The target was a Fur family transcriptional regulator from Cytophagales.

Target sequence: MPLTARINETLARHALRATPIRRQVLQVLLSRPYALSSNDIEQALGEAGIDRITLYRTLRTFEQQGVIHRVIDATDIIRYAACATGCTEHAHHDNHVHFKCTACQHTYCLNQVSIPPVVLPGRFQAERSDYLMSGVCSQCRPAA

Starting minibinder sequence: NLEALLRLVERLNPREFRILRRLLRRGARGDKDARYQAYEFLDRLGPRIADSPEELEMFFNIFDYLFRMRLVRAANRVMRRRARQ

Folding the sequences together gives this model.
């Protein structure tokens, strides 16, 4: 599926109009296999740019509607990645592993790797689960 | 707008004030993501600190201005030092 069609389908699936700004921001997020900070997205949009408050609000809307989710990587920097289907503001359940590369510092969403189920004691109820691994990513490992 | 800045400062508790000041200092040192963290922090505080969406917008714009001014001042210090060599 072409990237433009993926963008429009994703926005429509989450009940969002496909404004030029929304398409541009989502295109940046979908073009990379790792999570991006707000500044990373701003830099990728270049000199044509986006108002910084507008970028913040766009990302907040995307998060609220389940288009993107936050990636926990043990840093102070908030990073975002596009969701698989089923995310909403009230049901942000990342059902895949995140991988922090210690060499390049990128944090990948391993969409094919599901978080193992965990049985909790009776009076514990999880509202959010995050599974983070650290190591060396495929791009930073020496070739065989 | 000085009046809006004073209203914001009066509505922050000491911990909240230190967080925002730290974010301003990080931005002045070149941390480009600190601005976005400040927006999020203000947005979370919005129901308590802002009387309207318009007032929250003013708080966002005040912090955007403060971030820009701090970066300009830092750049000017470096240029002045190099000019004296």
């Amino acid at each position: 599926m072409p990237l433009t069609a993926r963008i429009n389908e994703t926005l429509a699936r989450h009940a969002l109009r496909a404004t030029p700004i929304r398409r541009q921001v989502l295109q940046v997020l979908l073009s990379r296999p790792y999570a991006l900070s707000s500044n990373d997205i701003e830099q990728a949009l270049g000199e044509a740019g986006i108002d910084r408050i507008t970028l913040y609000r766009t990302l907040r809307t995307f998060e609220q509607q389940g288009v993107i989710h936050r990636v926990i990587d043990a840093t102070d920097i908030i990073r975002y990645a596009a969701c698989a289907t089923g995310c909403t503001e009230h049901a942000h359940h990342d059902n895949h592993v995140h991988f922090k590369c210690t060499a390049c510092q990128h944090t990948y969403c391993l969409n094919q790797v599901s978080i193992p189920p965990v049985v909790l004691p009776g009076r514990f109820q999880a509202e959010r689960s995050d599974y983070l691994m650290s190591g060396v990513c495929s791009q930073c490992r020496p070739a065989a | 707008n000085l009046e809006a800045l004073l209203r914001l400062v009066e509505r922050l508790n000491p911990r909240e004030f230190r967080i925002l000041r730290r974010l301003l200092r990080r931005g002045a040192r070149g941390d480009k993501d600190a601005r976005y963290q400040a927006y999020e922090f203000l947005d979370r505080l919005g129901p308590r600190i802002a009387d309207s969406p318009e007032e929250l917008e003013m708080f966002f714009n005040i912090f955007d201005y403060l971030f820009r001014m701090r970066l300009v001042r830092a750049a000017n210090r470096v240029m002045r030092r190099r000019a004296r060599q």

Every structure and every effect on binding described here was predicted by computation, not measured.

## Round 1: positions 37 and 76

Swapping Q to R at position 37 and N to D at position 76 ranked the binder far lower than the starting design, which remained the reference. On the binder's third helix, R37 kept the glutamine's hydrogen bond to the backbone of target D76 and added packing against target I78. Binder position 76, on helix 5, had no lasting contact in either form. These contacts did not explain the drop.

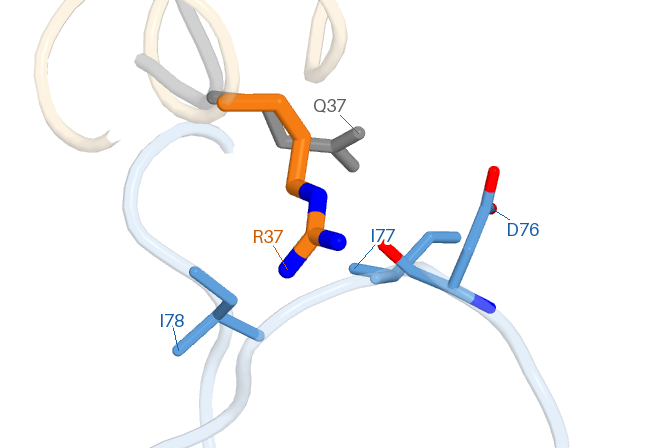
Q to R at position 37 beside target D76, I77 and I78, with the old side chain gray, the new one orange and target residues blue. Here and below, any dashes link polar atoms that lie close in one sampled model; the text follows the consensus of the predictions, so the two can differ.

## Round 2: positions 35 and 57

With R to M at position 35 and E to P at position 57, predicted affinity fell sharply. M35 still lay against target R52, without the clash of like charges. On helix 4, however, P57 gave up the salt bridge to target R57, and binder D33 lost its hydrogen bonds to target S37 and the N39 backbone. Proline may also have strained the helix.

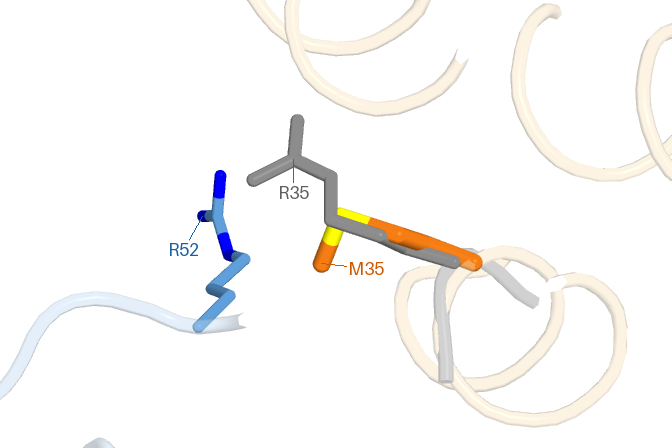
R to M at position 35, next to target R52.

## Round 3: positions 39 and 43

Y to S at position 39 and D to I at position 43 made the design much less likely to bind, by the model. No reliable complex emerged. In the reference, binder Y39 rested on target R52, I53 and Y56, while binder D43 hydrogen-bonded to Y56 and paired with target R60. Serine was probably too small to cover that surface, and isoleucine could supply neither polar interaction.

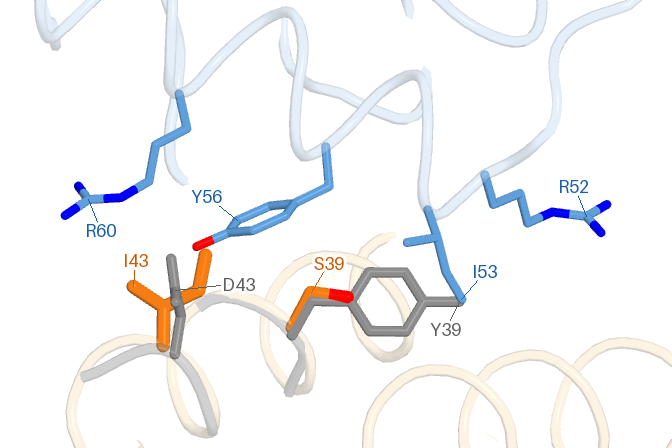
Y to S at position 39 and D to I at position 43, overlaid on the reference pose near target R52, I53, Y56 and R60.

## Round 4: positions 37 and 40

The pairing of Q to R at position 37 with E to D at position 40 ranked higher and became the reference. Binder R37 again bonded to the target's D76 backbone and reached I78, though it sat near the like charge of R70. Binder D40 kept the salt bridge to target R70 and the packing on Y56, adding a hydrogen bond to Y56 and contact with I78. Binder D33 lost its bond to the target's N39 backbone.

The shorter acid seemed to fit well between target Y56 and R70. Since R37 also appeared in round 1, the opposite outcomes pointed to its partner swaps, though neither was tested alone.

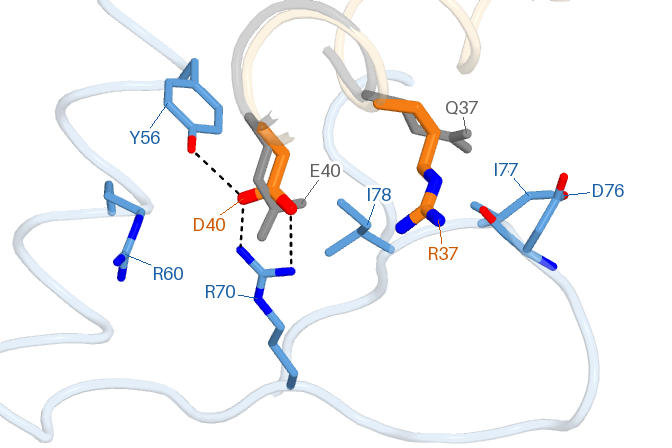
Q to R at position 37 and E to D at position 40, among target Y56, R70, D76 and I78.

## Round 5: positions 4, 35 and 39

Together, A to I at position 4, R to Q at position 35 and Y to I at position 39 were predicted to improve binding, and all were carried into a new reference. Binder Q35 replaced a repulsive charge beside target R52 with a hydrogen bond. I39 covered target R52, I53 and Y56 as the tyrosine had, while I4, on helix 1, stayed off the interface.

Binder K32 gained a salt bridge to target E42, binder D64 gained one to R52, and binder Y36 reached Y56. Binder D33 lost its bond to target S37, and binder F60 left Y56. Friendlier surroundings for R52 plausibly helped, but no single swap could be credited.

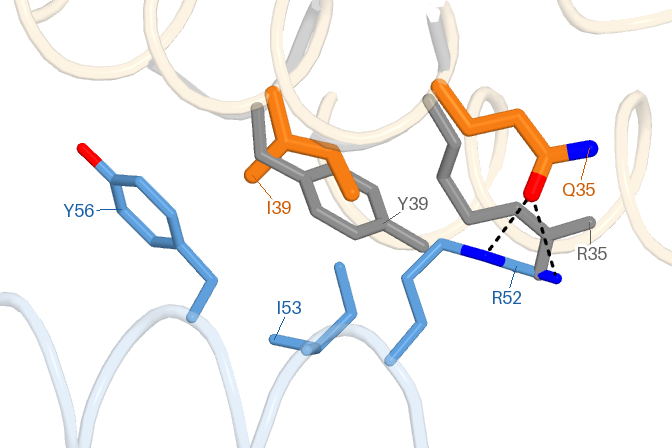
R to Q at position 35 and Y to I at position 39, against target R52, I53 and Y56.

## Round 6: positions 37, 43 and 57

A variant with R to N at position 37, D to W at position 43 and E to D at position 57 was far inferior by the score. Binder N37 kept the backbone bond to target D76, and D57 kept the salt bridge to target R57. W43 leaned on target Y56 and R60 but lost the aspartate's hydrogen bond and salt bridge, a likely cost. Binder Y36 and D64 also slipped off target Y56 and I53, respectively.

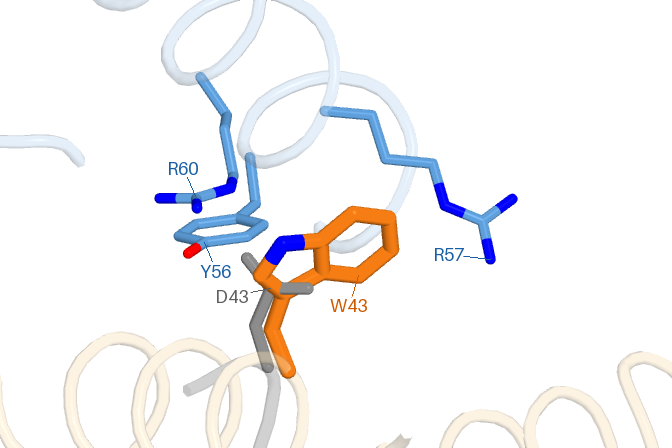
D to W at position 43, near target Y56, R57 and R60.

## Round 7: positions 37, 43 and 57

Predicted affinity dropped steeply with R to Y at position 37, D to E at position 43 and E to M at position 57. Binder Y37 packed against target D76 and I78 without the backbone hydrogen bond. E43 touched target Y56 but no longer bonded to it or to R60, and M57 only grazed target R57. Each site thus lost polar pairing, and the penalty may have been shared.

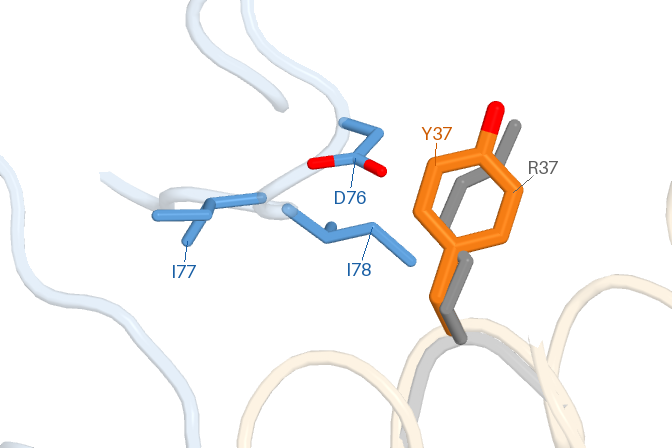
R to Y at position 37, beside target D76, I77 and I78.

## Round 8: positions 33, 43 and 64

Swapping D to E at position 33, D to F at position 43 and D to G at position 64 was predicted to impair binding severely. The model could not place this binder with confidence. In the reference, binder D33 touched target I77, while D43 and D64 paired with target R60 and R52. Removing those two acids seemed more damaging than lengthening the other, and glycine may have loosened helix 4.

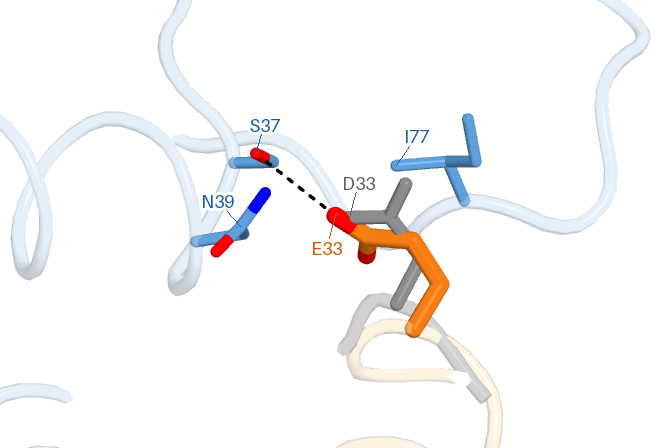
D to E at position 33, near target S37, N39 and I77.

## Round 9: positions 32 and 33

The design ranked much lower with K to Y at position 32 and D to E at position 33. Binder E33 stayed on target I77 and gained a hydrogen bond to S37. Y32 lay against target N39 and R52 but forfeited the salt bridge to E42. Binder Q35 and I39 stopped packing on R52, and binder Y36 left target Y56, suggesting that the ring disturbed its neighbors.

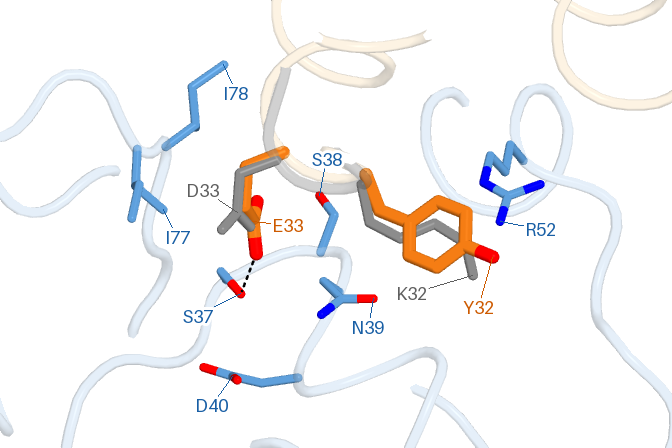
K to Y at position 32 and D to E at position 33, with target S37, N39, R52 and I77.

## Round 10: positions 43, 67 and 68

D to E at position 43, F to I at position 67 and R to S at position 68 left the design less likely to bind, by the model. On helix 4, I67 preserved packing on target R52, and S68 added a hydrogen bond to it. Binder E43 kept the salt bridge to target R60 but missed the hydrogen bond to Y56, perhaps because it was too long. Binder R37 also lost its bond to the target's D76 backbone, and binder Y36 its contact with Y56.

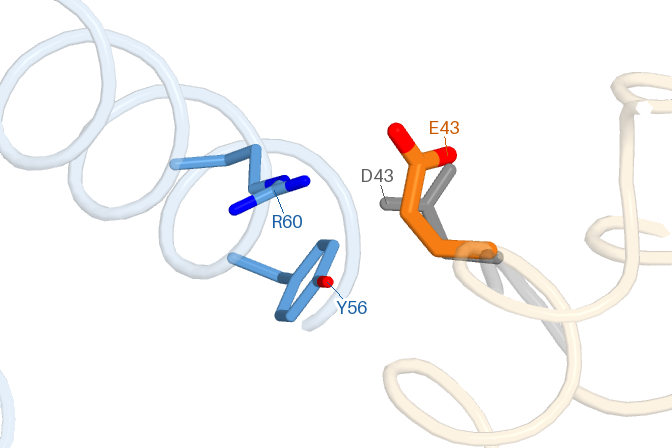
D to E at position 43, beside target Y56 and R60.

## Round 11: positions 35 and 68

Q to M at position 35 with R to K at position 68 brought a large fall in predicted affinity. Binder M35 packed on target R52 without the glutamine's hydrogen bond, and K68 lost what had been only a glancing contact. The bridge from binder K32 to target E42 disappeared, as did packing by binder Y36 on Y56 and F67 on R52. Taken with round 2, this suggested that packing alone served position 35 poorly.

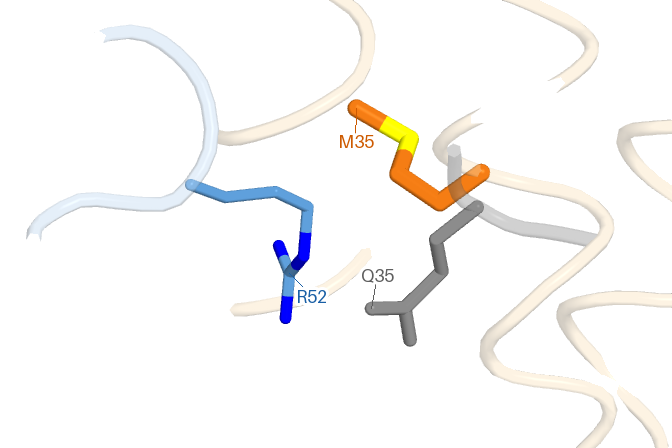
Q to M at position 35, next to target R52.

## Round 12: positions 32, 33 and 44

Predicted affinity was about unchanged by K to R at position 32, D to E at position 33 and R to N at position 44, so the reference stood. Binder R32 preserved the salt bridge to target E42, though near the like charge of R52. E33 bonded to target S37, and N44 removed a positive charge near target R70. Because E33 was tolerated here, the tyrosine became the likelier cause of the fall in round 9.

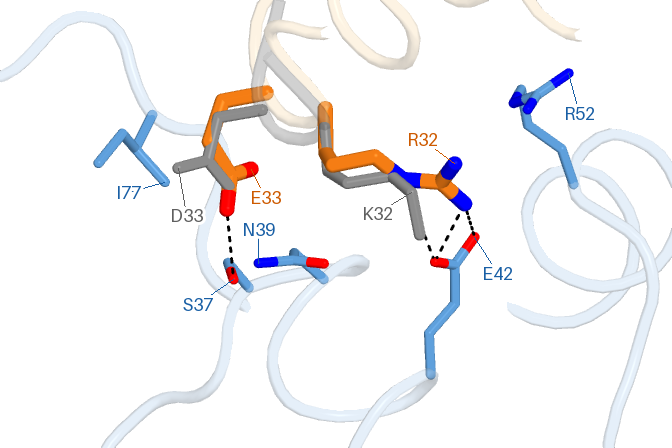
K to R at position 32 and D to E at position 33, near target S37, E42, R52 and I77.

## Round 13: positions 36, 43 and 64

Y to L at position 36, D to E at position 43 and D to A at position 64 ranked far below the reference. No dependable binding arrangement was found. Binder Y36 had nestled among target S38, R52, L55 and Y56 while hydrogen-bonding to E42, a role for which leucine lacked both the ring and the hydroxyl. A64 could not pair with target R52, and E43 had missed the Y56 bond before, so all three swaps may have contributed.

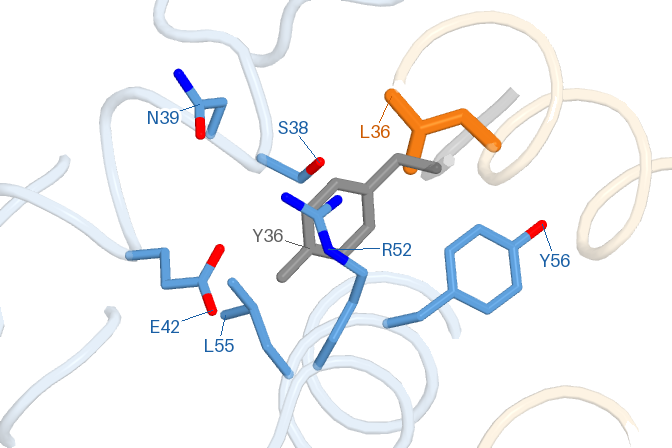
Y to L at position 36, among target S38, E42, R52, L55 and Y56.

## Round 14: positions 26 and 32

The model predicted greatly impaired binding for R to H at position 26 with K to Y at position 32. On helix 2, H26 lost the salt bridge to target D76. Binder Y32 spread over target S38, N39, E42 and R52, trading its salt bridge to E42 for a hydrogen bond. Binder Y36 abandoned E42 and R52 for target L59, I78 and Y80, and binder I39 also left R52. As in round 9, the added ring appeared to displace useful contacts.

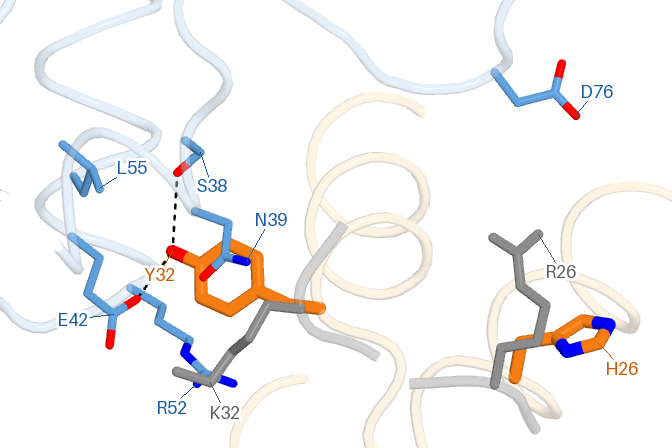
R to H at position 26 and K to Y at position 32, with target N39, E42, R52 and D76.

## Round 15: positions 15, 32 and 57

The combination of R to E at position 15, K to R at position 32 and E to D at position 57 ranked about level with the reference and was not kept. Binder position 15, on helix 2, remained clear of the target. R32 and D57 maintained the salt bridges to target E42 and R57, suggesting that length mattered little at these sites when charge was preserved.

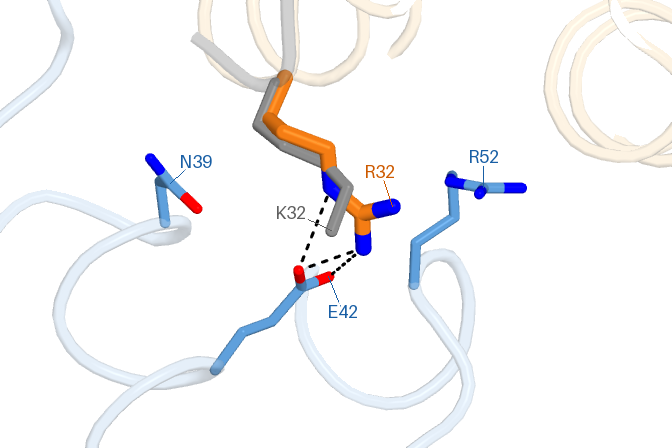
K to R at position 32, beside target N39, E42 and R52.

## Round 16: positions 39, 43 and 57

With I to D at position 39, D to G at position 43 and E to T at position 57, the design was far inferior by the score. Its placement on the target was uncertain. Binder D39 would have put a charge against the largely nonpolar surface of target I53 and Y56. G43 and T57 removed the acids facing target R60 and R57, probably compounding the harm.

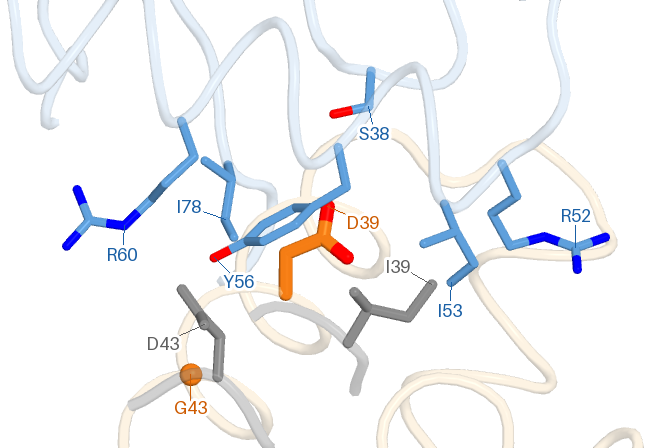
I to D at position 39 and D to G at position 43, overlaid on the reference pose near target R52, I53, Y56 and R60.

## Round 17: positions 43 and 44

D to N at position 43 and R to F at position 44 made no clear difference to predicted binding and were not adopted. Binder N43 lost the salt bridge to target R60 but kept the hydrogen bond and packing with Y56. F44 made no stable contact. The Y56 bond therefore seemed more important than the charge, although removing binder R44 from beside target R70 may have offset a loss.

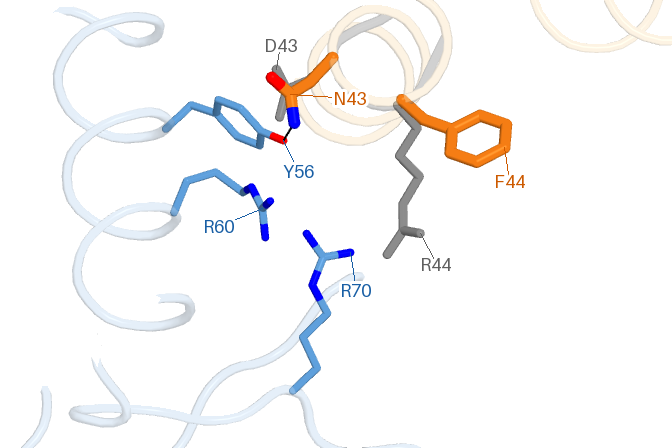
D to N at position 43 and R to F at position 44, near target Y56, R60 and R70.

## Round 18: positions 33, 40 and 57

Swapping D to G at position 33, D to I at position 40 and E to Y at position 57 made binding far less likely, by the model. No trustworthy complex was predicted. Binder I40 could not reproduce the aspartate's bonds to target Y56 and R70, Y57 had no charge for target R57, and G33 had no side chain to rest on target I77. Their separate costs remained unknown.

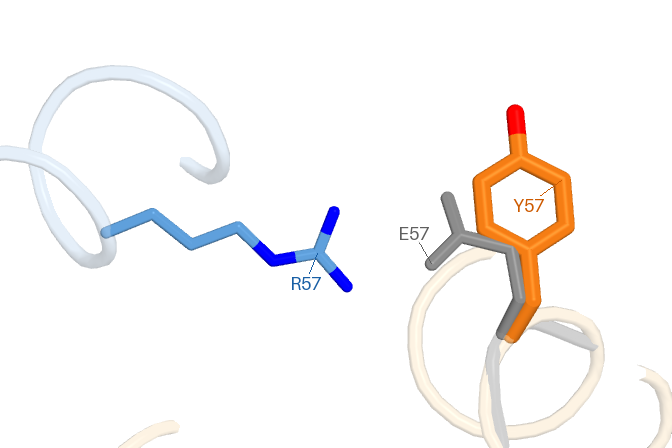
E to Y at position 57, overlaid on the reference pose beside target R57.

## The final design

The best design came from round 5 and ranked far higher than the start, with a confidently predicted interface. It carried I4, Q35, R37, I39 and D40.

Final sequence: NLEILLRLVERLNPREFRILRRLLRRGARGDKDAQYRAIDFLDRLGPRIADSPEELEMFFNIFDYLFRMRLVRAANRVMRRRARQ

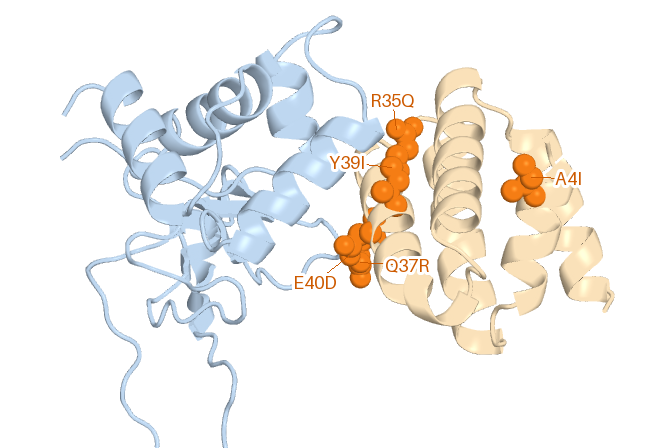
The final complex, with the target pale blue, the binder pale orange and side chains that differ from the start as orange spheres.

## What the predictions favored

Binder helix 3 carried most of the interface, although the grouped swaps left each preference an inference. The predictions favored tyrosine at position 36, reaching target E42, and a substantial hydrophobic residue at 39, covering target I53 and Y56. They favored short hydrogen-bonding side chains around Y56: aspartate at 40, also pairing with target R70, and aspartate or asparagine at 43. Glutamine at 35 suited target R52, and arginine at 37, alongside binder D40, suited the target loop from D76 to I78.

Complementary charges surrounded this core: arginine at 26 for target D76, lysine or arginine at 32 for E42, an acid at 57 for R57, and aspartate at 64 for R52. Position 33 accepted either acid, and 44 was tolerant.

The predictions disfavored variants with tyrosine at 32, methionine at 35, leucine at 36, small polar residues at 39, or glutamate, glycine or hydrophobic residues at 43. Every variant that removed the acid at 40, 57 or 64 ranked far lower, so the model favored keeping those partners for the target's arginines.